Researcher: A tryptophan sits in a loop at this site, among helices and other loops. The target is the Activator of Hsp90 ATPase homologue 1/2-like C-terminal domain-containing protein from Mycobacteroides.

The target sequence is MHKQHGRSFTARRLYPCQPQDVWDIITSEEFVLRSWVRSLEGPLTTRAGFSLPVTTAAIPGTAFSGYFDCQFIEVRPGERLRFWLTSISAKPNTFHGTFNLDLRDDQTCLSLTLSGFASKPLTHAPVHHMLEEALEYLTKPLRTSDR

The starting minibinder is KSAEFYLDLFEKASKSSKMSDLFSKKQLREIQSDINKIAKTEKLSDDDAFQFWLFSVMIDKGLKD

Modelled complex:
Amino acid sequence: MHKQHGRSFTARRLYPCQPQDVWDIITSEEFVLRSWVRSLEGPLTTRAGFSLPVTTAAIPGTAFSGYFDCQFIEVRPGERLRFWLTSISAKPNTFHGTFNLDLRDDQTCLSLTLSGFASKPLTHAPVHHMLEEALEYLTKPLRTSDR
Amino acid sequence: KSAEFYLDLFEKASKSSKMSDLFSKKQLREIQSDINKIAKTEKLSDDDAFQFWLFSVMIDKGLKD
Repeated sequence: MHKQHGRSFTARRLYPCQPQDVWDIITSEEFVLRSWVRSLEGPLTTRAGFSLPVTTAAIPGTAFSGYFDCQFIEVRPGERLRFWLTSISAKPNTFHGTFNLDLRDDQTCLSLTLSGFASKPLTHAPVHHMLEEALEYLTKPLRTSDR
Repeated sequence: KSAEFYLDLFEKASKSSKMSDLFSKKQLREIQSDINKIAKTEKLSDDDAFQFWLFSVMIDKGLKD
């Protein structure tokens, strides 16, 4: 049985646009607030070293208070966005996220990797669903911009 | 309903479709209320609490849909 200190999960999708178009959406407050995050506790600035408190849904009575510190670790516009989400609790946990953008022909391949999850099999389907839903959400904005 | 019931519900729901397709908004709010009560009254393992949190995040998204 393979128990690890951090499971990583990756979803990938092609979009019929340039990497800058994808970049503009994944760094927008609109995208962030439509996916996993309930609120941002300040303006979103995607700059390496920038840190921003964010909230998600919470489970009362557990370590999952819904408060995280989001820190941008690597910001390469149109290429890569790396961030850490550190829970604000007595037993902090850090999730690592990476968006990679690759131009393939006239399409952009976006990869989203999240790690830091407990390596229980029950985690696989929900986390994959979260990643796929986030990537599916980008489909509408990239289509409706009529580029 | 028990913690095991909701963990099983979450696993099955997450394999099927998005929350807004499977549950009404009223049902999503009821599920959220129930898992919150369970978390307050039972000592969940770290893994079970994490699964409840993921469920809650997906419920929250479903309510936005």

Modeller: All structures and binding changes here are computed, with none measured in a lab. Each round mutates the binder and is compared with the incumbent, the best design so far.

Researcher: Take I35R/A39V/F50Q/V57A. In binder helix 2, I35 touches target I59 and A39 skims target 59–62. In helix 3, F50 meets target F64, F95 and F117, and V57 meets target W36. Gain or loss?

Modeller: A large predicted loss, with no reliable pose. Polar glutamine probably suits that aromatic cluster poorly, though all four mutations are suspects.

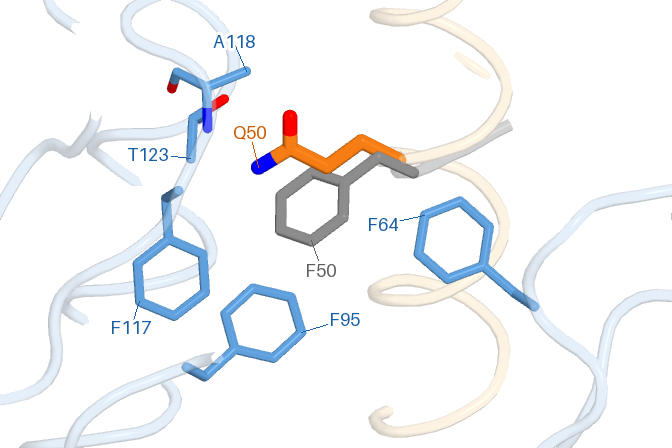
F50Q overlaid on the earlier pose near target F64, F95 and F117, with the old side chain gray, the new orange and target residues blue. In every panel, a dashed line is a polar contact in that particular model; the text goes by what most predictions agree on, which may be fewer bonds.

Researcher: Next is N36S/K64L. Binder N36 rests on target P60, while K64, in helix 3, hydrogen-bonds to the backbone of target L33, R34 and V37. True or false: binding changes very little.

Modeller: False; predicted binding deteriorates sharply, and placement becomes uncertain. Leucine lacks the amine that reaches L33 and V37, a plausible cause.

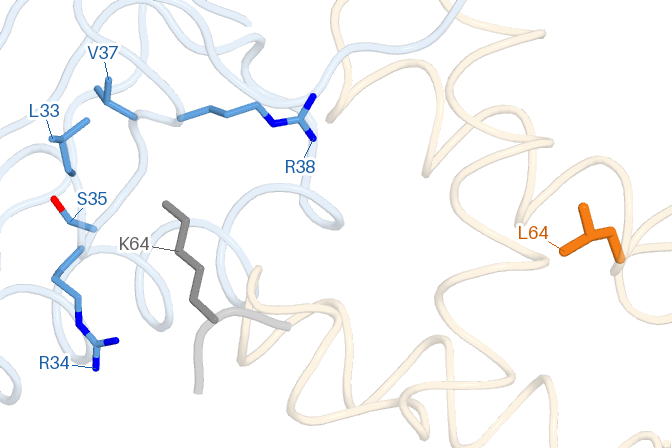
K64L on the earlier pose, beside target L33, R34 and V37.

Researcher: Binder K40, in helix 2, touches target P60. Binder W53, in helix 3, hydrogen-bonds to target T56 and the A57 backbone and lies against target F64, F68 and F95. What does K40Y/W53V do?

Modeller: It greatly weakens predicted binding, leaving no dependable pose. Valine offers neither the indole's broad surface nor its hydrogen-bond donor, which may explain this.

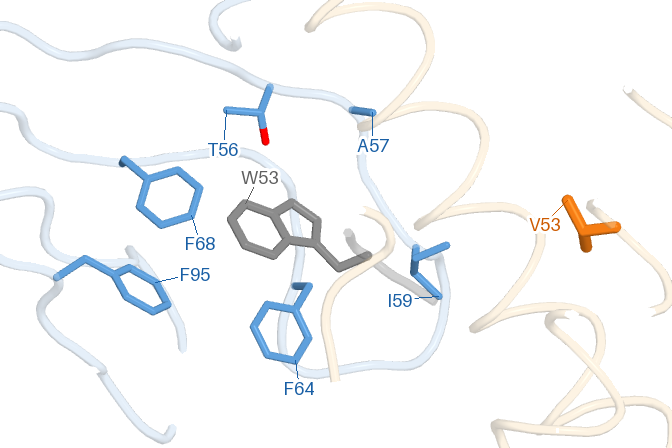
W53V on the earlier pose, among target T56, A57, F64 and F68.

Researcher: N36L/W53V/D60Y/K61S revisits binder 36 and 53. In helix 3, D60 forms a salt bridge with target R38, and K61 grazes target R34, S35 and E133. Better or worse?

Modeller: Seemingly far worse, with no credible docking. Beyond losing the tryptophan, the binder gives up the charge that complements R38; either could matter.

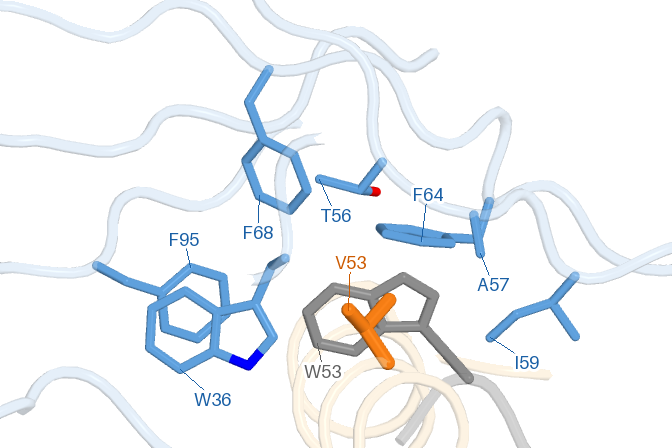
W53V with target W36, T56, F64 and F68.

Researcher: F10I/S14N alters binder helix 1. Both old residues touch target P126, and S14 has a backbone hydrogen bond with target H129. True or false: binding hardly moves.

Modeller: True, as predicted, so the incumbent stays. I10 meets target M130, while N14 keeps the H129 bond and adds one to the P126 backbone. Helix 1 loses contact with target L122 and A125, so gains and losses may cancel.

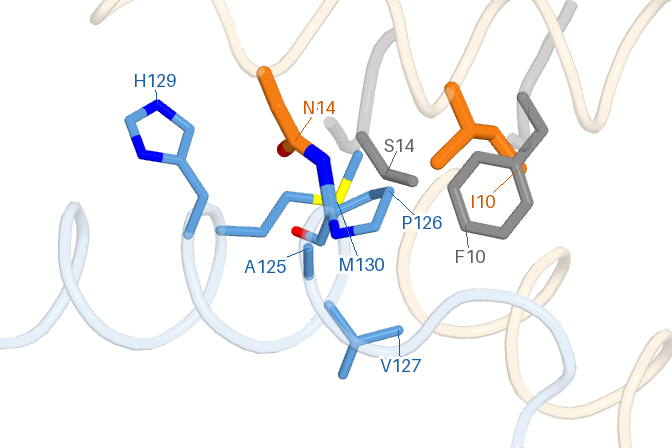
S14N and F10I near target P126, H129 and M130.

Researcher: What does A3L/F10Q/Q51N/K61R do? Binder A3, in helix 1, has no stable contact, F10 covers target P126, and K61 is peripheral. Q51, in helix 3, touches target L122 and hydrogen-bonds to T123.

Modeller: Predicted binding falls steeply, and no pose is trustworthy. Asparagine may be too short for T123, and glutamine may cover proline poorly.

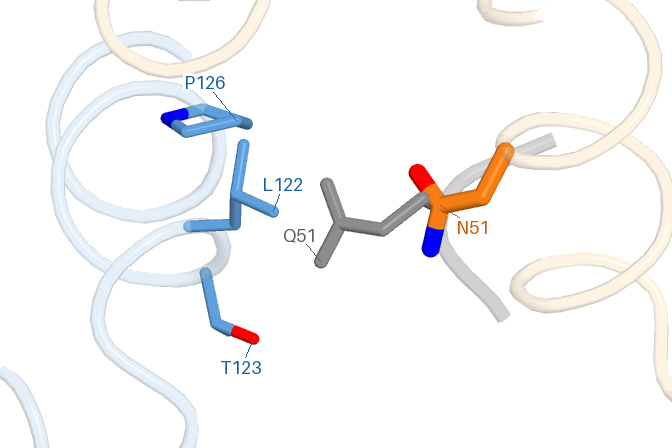
Q51N on the earlier pose, near target L122 and T123.

Researcher: In Q32I/K64F, binder Q32 of helix 2 only brushes target A58 and I59, while K64 makes those backbone bonds. Gain or loss?

Modeller: Apparently a heavy loss, without a settled pose. Like leucine, phenylalanine has no side-chain donor for the target's backbone carbonyls, which points toward position 64.

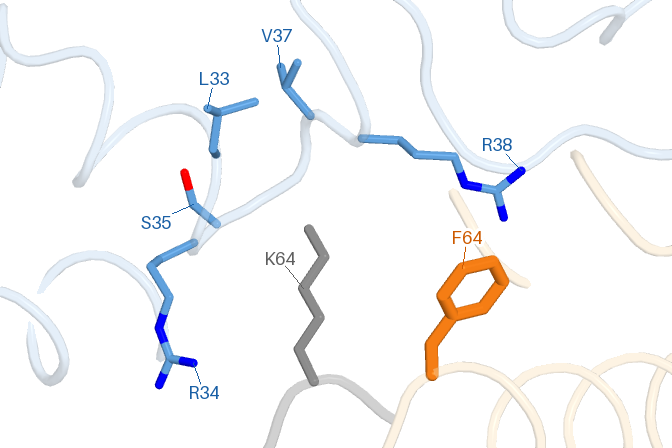
K64F on the earlier pose, beside target L33, R34 and V37.

Researcher: Consider K18R/F50G/L54S/D60N. Binder loop residue K18 skims target H129 and E133, and L54, in helix 3, lies on target M130. F50 fills the aromatic cluster and D60 pairs with target R38. True or false: little changes.

Modeller: False; modelled binding is much poorer, and the binder finds no clear position. Removing two hydrophobic anchors and a charge is probably too much, and glycine can also destabilize a helix.

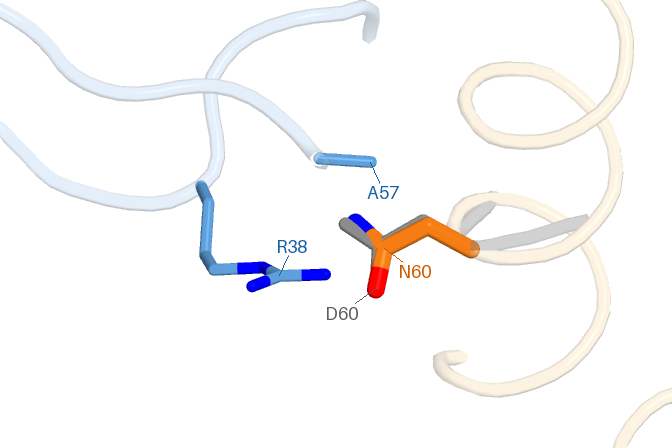
D60N on the earlier pose, near target R38 and A57.

Researcher: L54R/V57A/D60N/K61R runs along binder helix 3, where the old residues meet target M130, W36, R38 and, faintly, S35. What happens to binding?

Modeller: It is predicted to weaken greatly. The pose shifts, R54, A57 and N60 of the binder make only glancing contact, and helix 1 loses target L122 and P126. Binder R61 does hydrogen-bond to target Y137 and the S35 backbone, evidently too little to offset the lost packing and salt bridge.

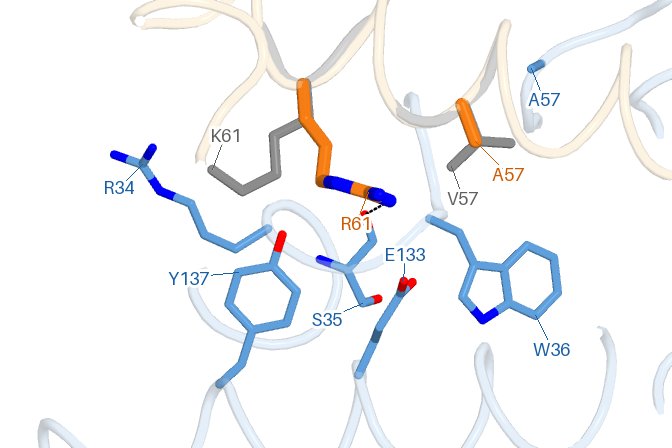
K61R and V57A near target S35, W36 and Y137, with the old binder laid onto the new pose.

Researcher: Now K40R/F50D/M58Y/D60N. Binder M58, in helix 3, rests on target H129 and M130; the others face target P60, the aromatic cluster and R38. Gain or loss?

Modeller: Seemingly a large loss, with no convincing pose. Burying aspartate among phenylalanines should be costly, though it isn't tested alone.

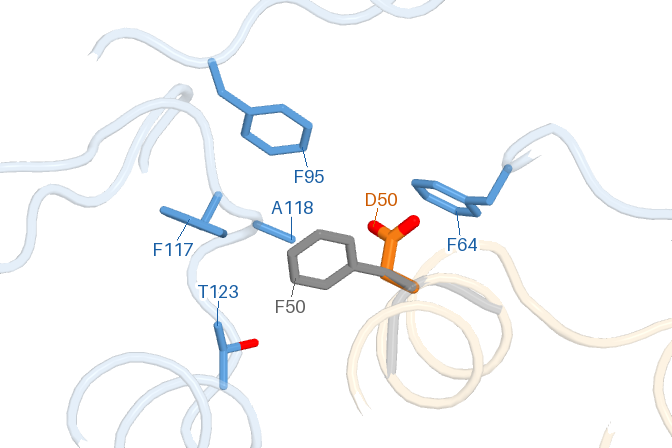
F50D on the earlier pose, facing target F64, F95 and F117.

Researcher: With F10E/E11V/D46I/D60G, binder F10 and E11 start against target P126 and L122. D46, in helix 3, and D60 form salt bridges with target K91 and R38. True or false: binding stays much the same.

Modeller: False; the prediction is far worse and the placement unreliable. Losing both charge pairs is a reasonable explanation.

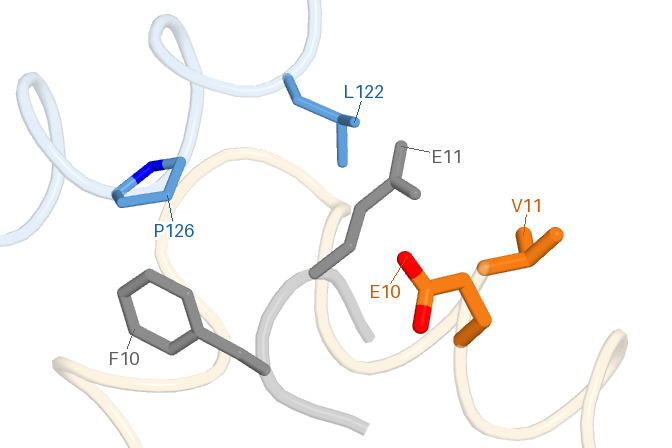
F10E and E11V on the earlier pose, near target L122 and P126.

Researcher: What does F10L/E11D/N36H/Q51N do? The old binder residues touch target P126, L122, P60 and T123, respectively.

Modeller: It severely weakens computed binding, with no firm pose. Binder 11 and 51 both shorten and may fall short of the L122–T123 patch.

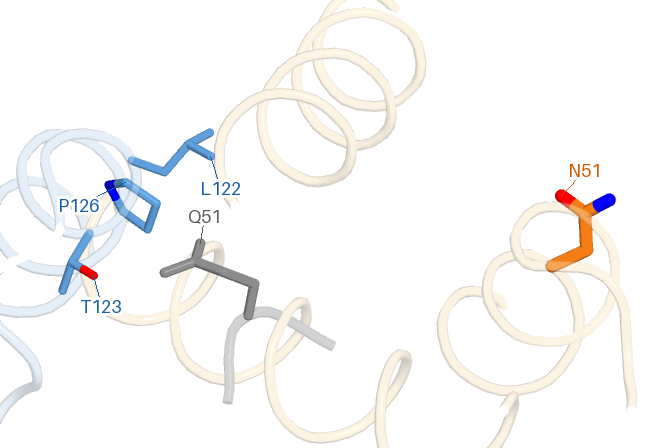
Q51N on the earlier pose, beside target L122, T123 and P126.

Researcher: For A39L/D47E, binder A39 sits lightly against the target's 59–62 loop, and D47, in helix 3, forms a salt bridge with target K120. Gain or loss?

Modeller: A large loss, by prediction, and the docking is unresolved. The charge survives, so the contacts don't explain it well. Crowding at 39, where valine also appears in a losing variant, is one possibility.

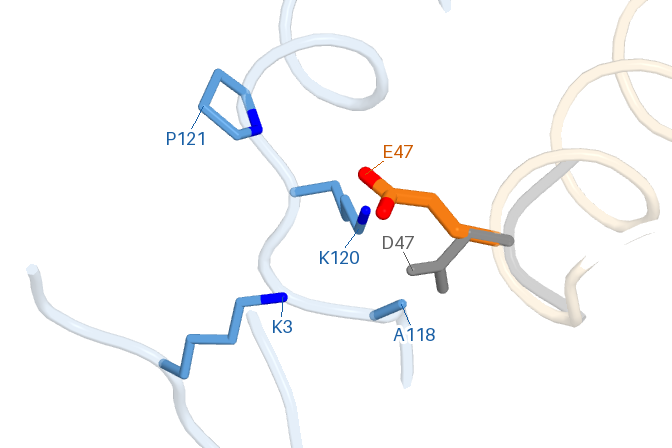
D47E on the earlier pose, near target K120 and P121.

Researcher: K40V/K64W replaces the binder lysines at target P60 and the L33–V37 backbone. True or false: it makes little difference.

Modeller: False; expected binding drops sharply, with no reliable arrangement. Every hydrophobic replacement at 64 has now lost. Each has a companion mutation, but the pattern suggests lysine's amine matters.

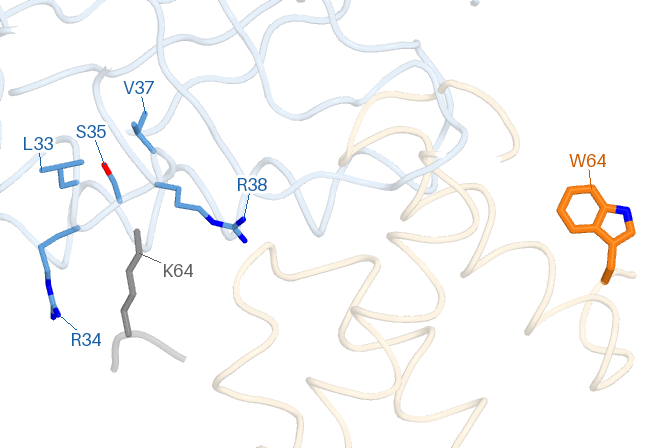
K64W on the earlier pose, beside target L33, R34 and V37.

Researcher: What about I35D/F52R/D60E/D65K? Binder I35 and F52, from helices 2 and 3, both touch target I59. D60 pairs with target R38, and terminal D65 grazes target R34.

Modeller: Predicted binding weakens greatly, and no pose stands out. Surrounding the hydrophobic I59 with charges seems likelier to hurt than lengthening the acid at 60.

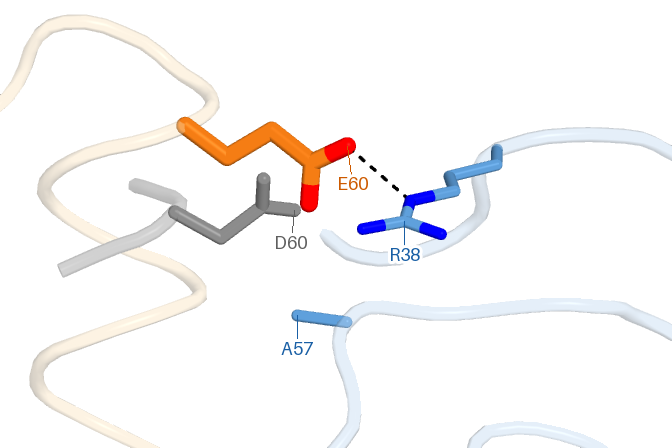
D60E with target R38 and A57.

Researcher: Take E11Q/D60E. Binder E11 lies against target L122, and D60 contacts target R38 and A57. Gain or loss?

Modeller: Seemingly a gain, and this becomes the incumbent. Q11 adds a hydrogen bond to the L122 backbone, and E60 keeps both contacts. Binder S14 gains target A125, while binder S56 loses target I59. An amide can donate to a carbonyl where a carboxylate cannot, which may help, although neither mutation is isolated.

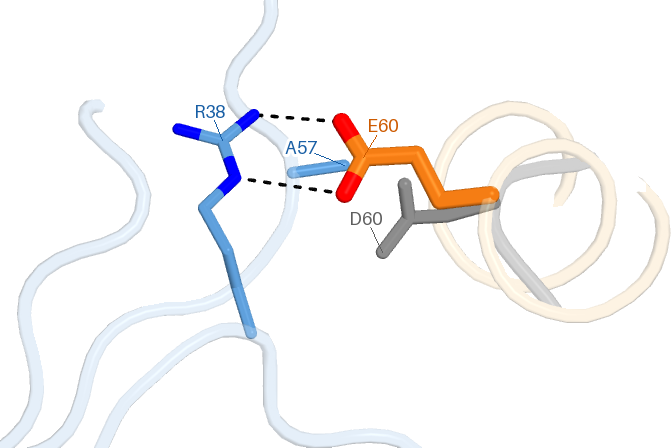
D60E beside target R38 and A57.

Researcher: In this incumbent, binder K18 rests against target E133, and I35 against target I59. True or false: K18V/I35M changes binding very little.

Modeller: False; predicted binding deteriorates, so both are discarded. V18 only skims target H129 and E133, M35 has no lasting contact, and binder Q11 and S17 lose their bonds to target L122 and H129. Valine may lack the reach needed at 18.

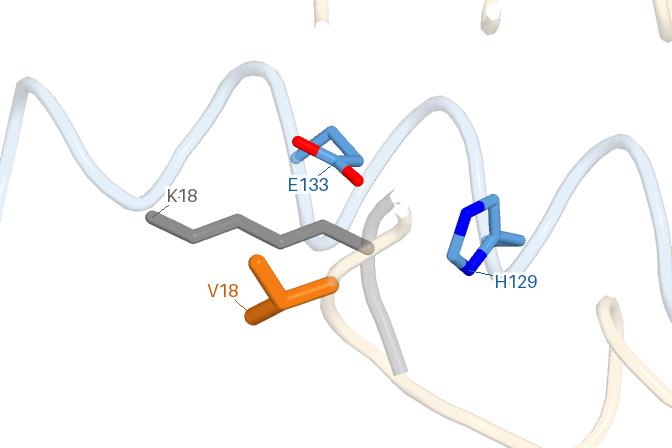
K18V near target H129 and E133.

Researcher: What does F10L/K18M/K61R/D65E do? Binder F10 touches target P126 and K18 touches target E133. Binder K61 now meets target S35 and forms a salt bridge with E133, while D65 has no steady partner.

Modeller: It strengthens predicted binding, and all four carry forward. L10 keeps P126, and M18 spans target E133 and E136. R61 retains the salt bridge, and both it and E65 hydrogen-bond to target Y137. Longer side chains plausibly extend the interface along this target helix. The credit is shared, and F10L and K61R have also appeared in losing combinations.

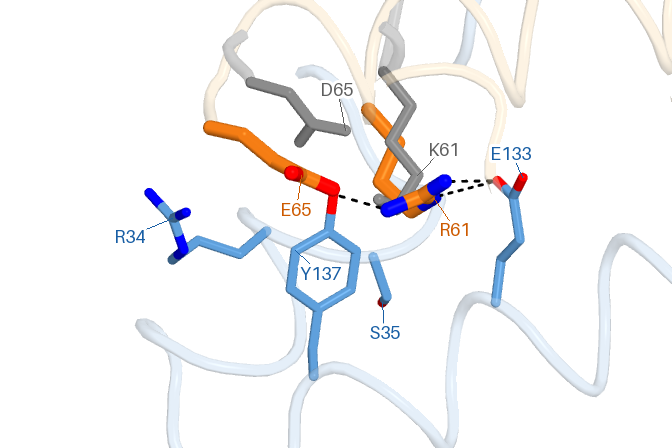
K61R and D65E near target S35, E133 and Y137.

Researcher: Consider A13K/F50I. Binder A13, in helix 1, brushes target H129, and F50 now contacts target F64, F117, T123 and V127. Gain or loss?

Modeller: Apparently a large loss, with no dependable pose. Even hydrophobic isoleucine may fail to fill the ring's space, though lysine at 13 could also interfere.

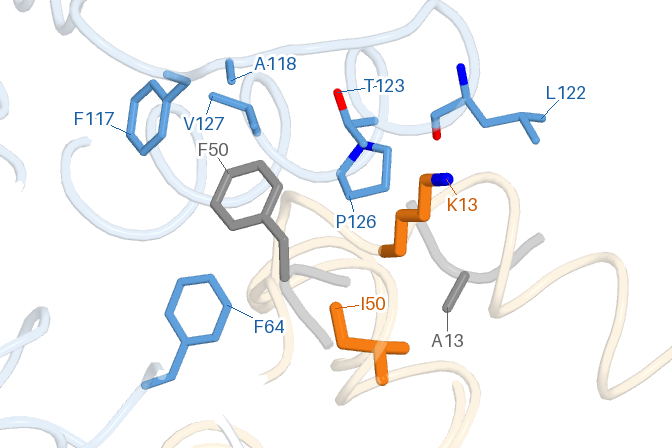
F50I and A13K on the earlier pose, near target F64, F117, T123 and V127.

Researcher: Which design comes out best?

Modeller: The one carrying F10L/E11Q/K18M/D60E/K61R/D65E. It is predicted to bind far better than the start, with a confidently modelled interface.

Its sequence is KSAEFYLDLLQKASKSSMMSDLFSKKQLREIQSDINKIAKTEKLSDDDAFQFWLFSVMIERGLKE

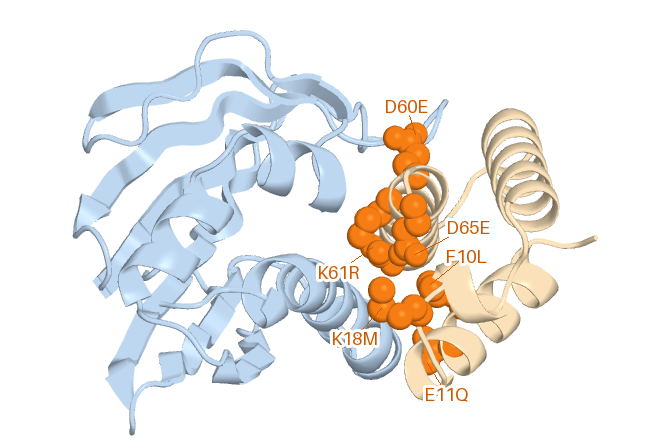
The whole final complex, with the target pale blue, the binder pale orange and side chains differing from the start as orange spheres.

Researcher: What does this target want from a binder?

Modeller: The predictions favor a hydrophobic face on binder helix 3. Aromatic F50 and W53 meet the target's F64, F68 and F117, while binder F52, L54, V57 and M58 cover target I59, W36 and M130.

Around that face, they favor acids at binder 47 and 60 for target K120 and R38, glutamine at 51 beside target T123, and lysine at 64 for the target backbone. At the edges, the best design uses a hydrophobic residue at 10 on target P126, an amide at 11 for the L122 backbone, and long side chains at 18, 61 and 65 along target E133, E136 and Y137.

They disfavor shrinking the aromatic anchors, putting charges against hydrophobic patches, removing the acid at 60, replacing lysine 64 with a hydrophobic residue, and perhaps enlarging alanine 39. Since mutations always come in groups, each preference remains an inference.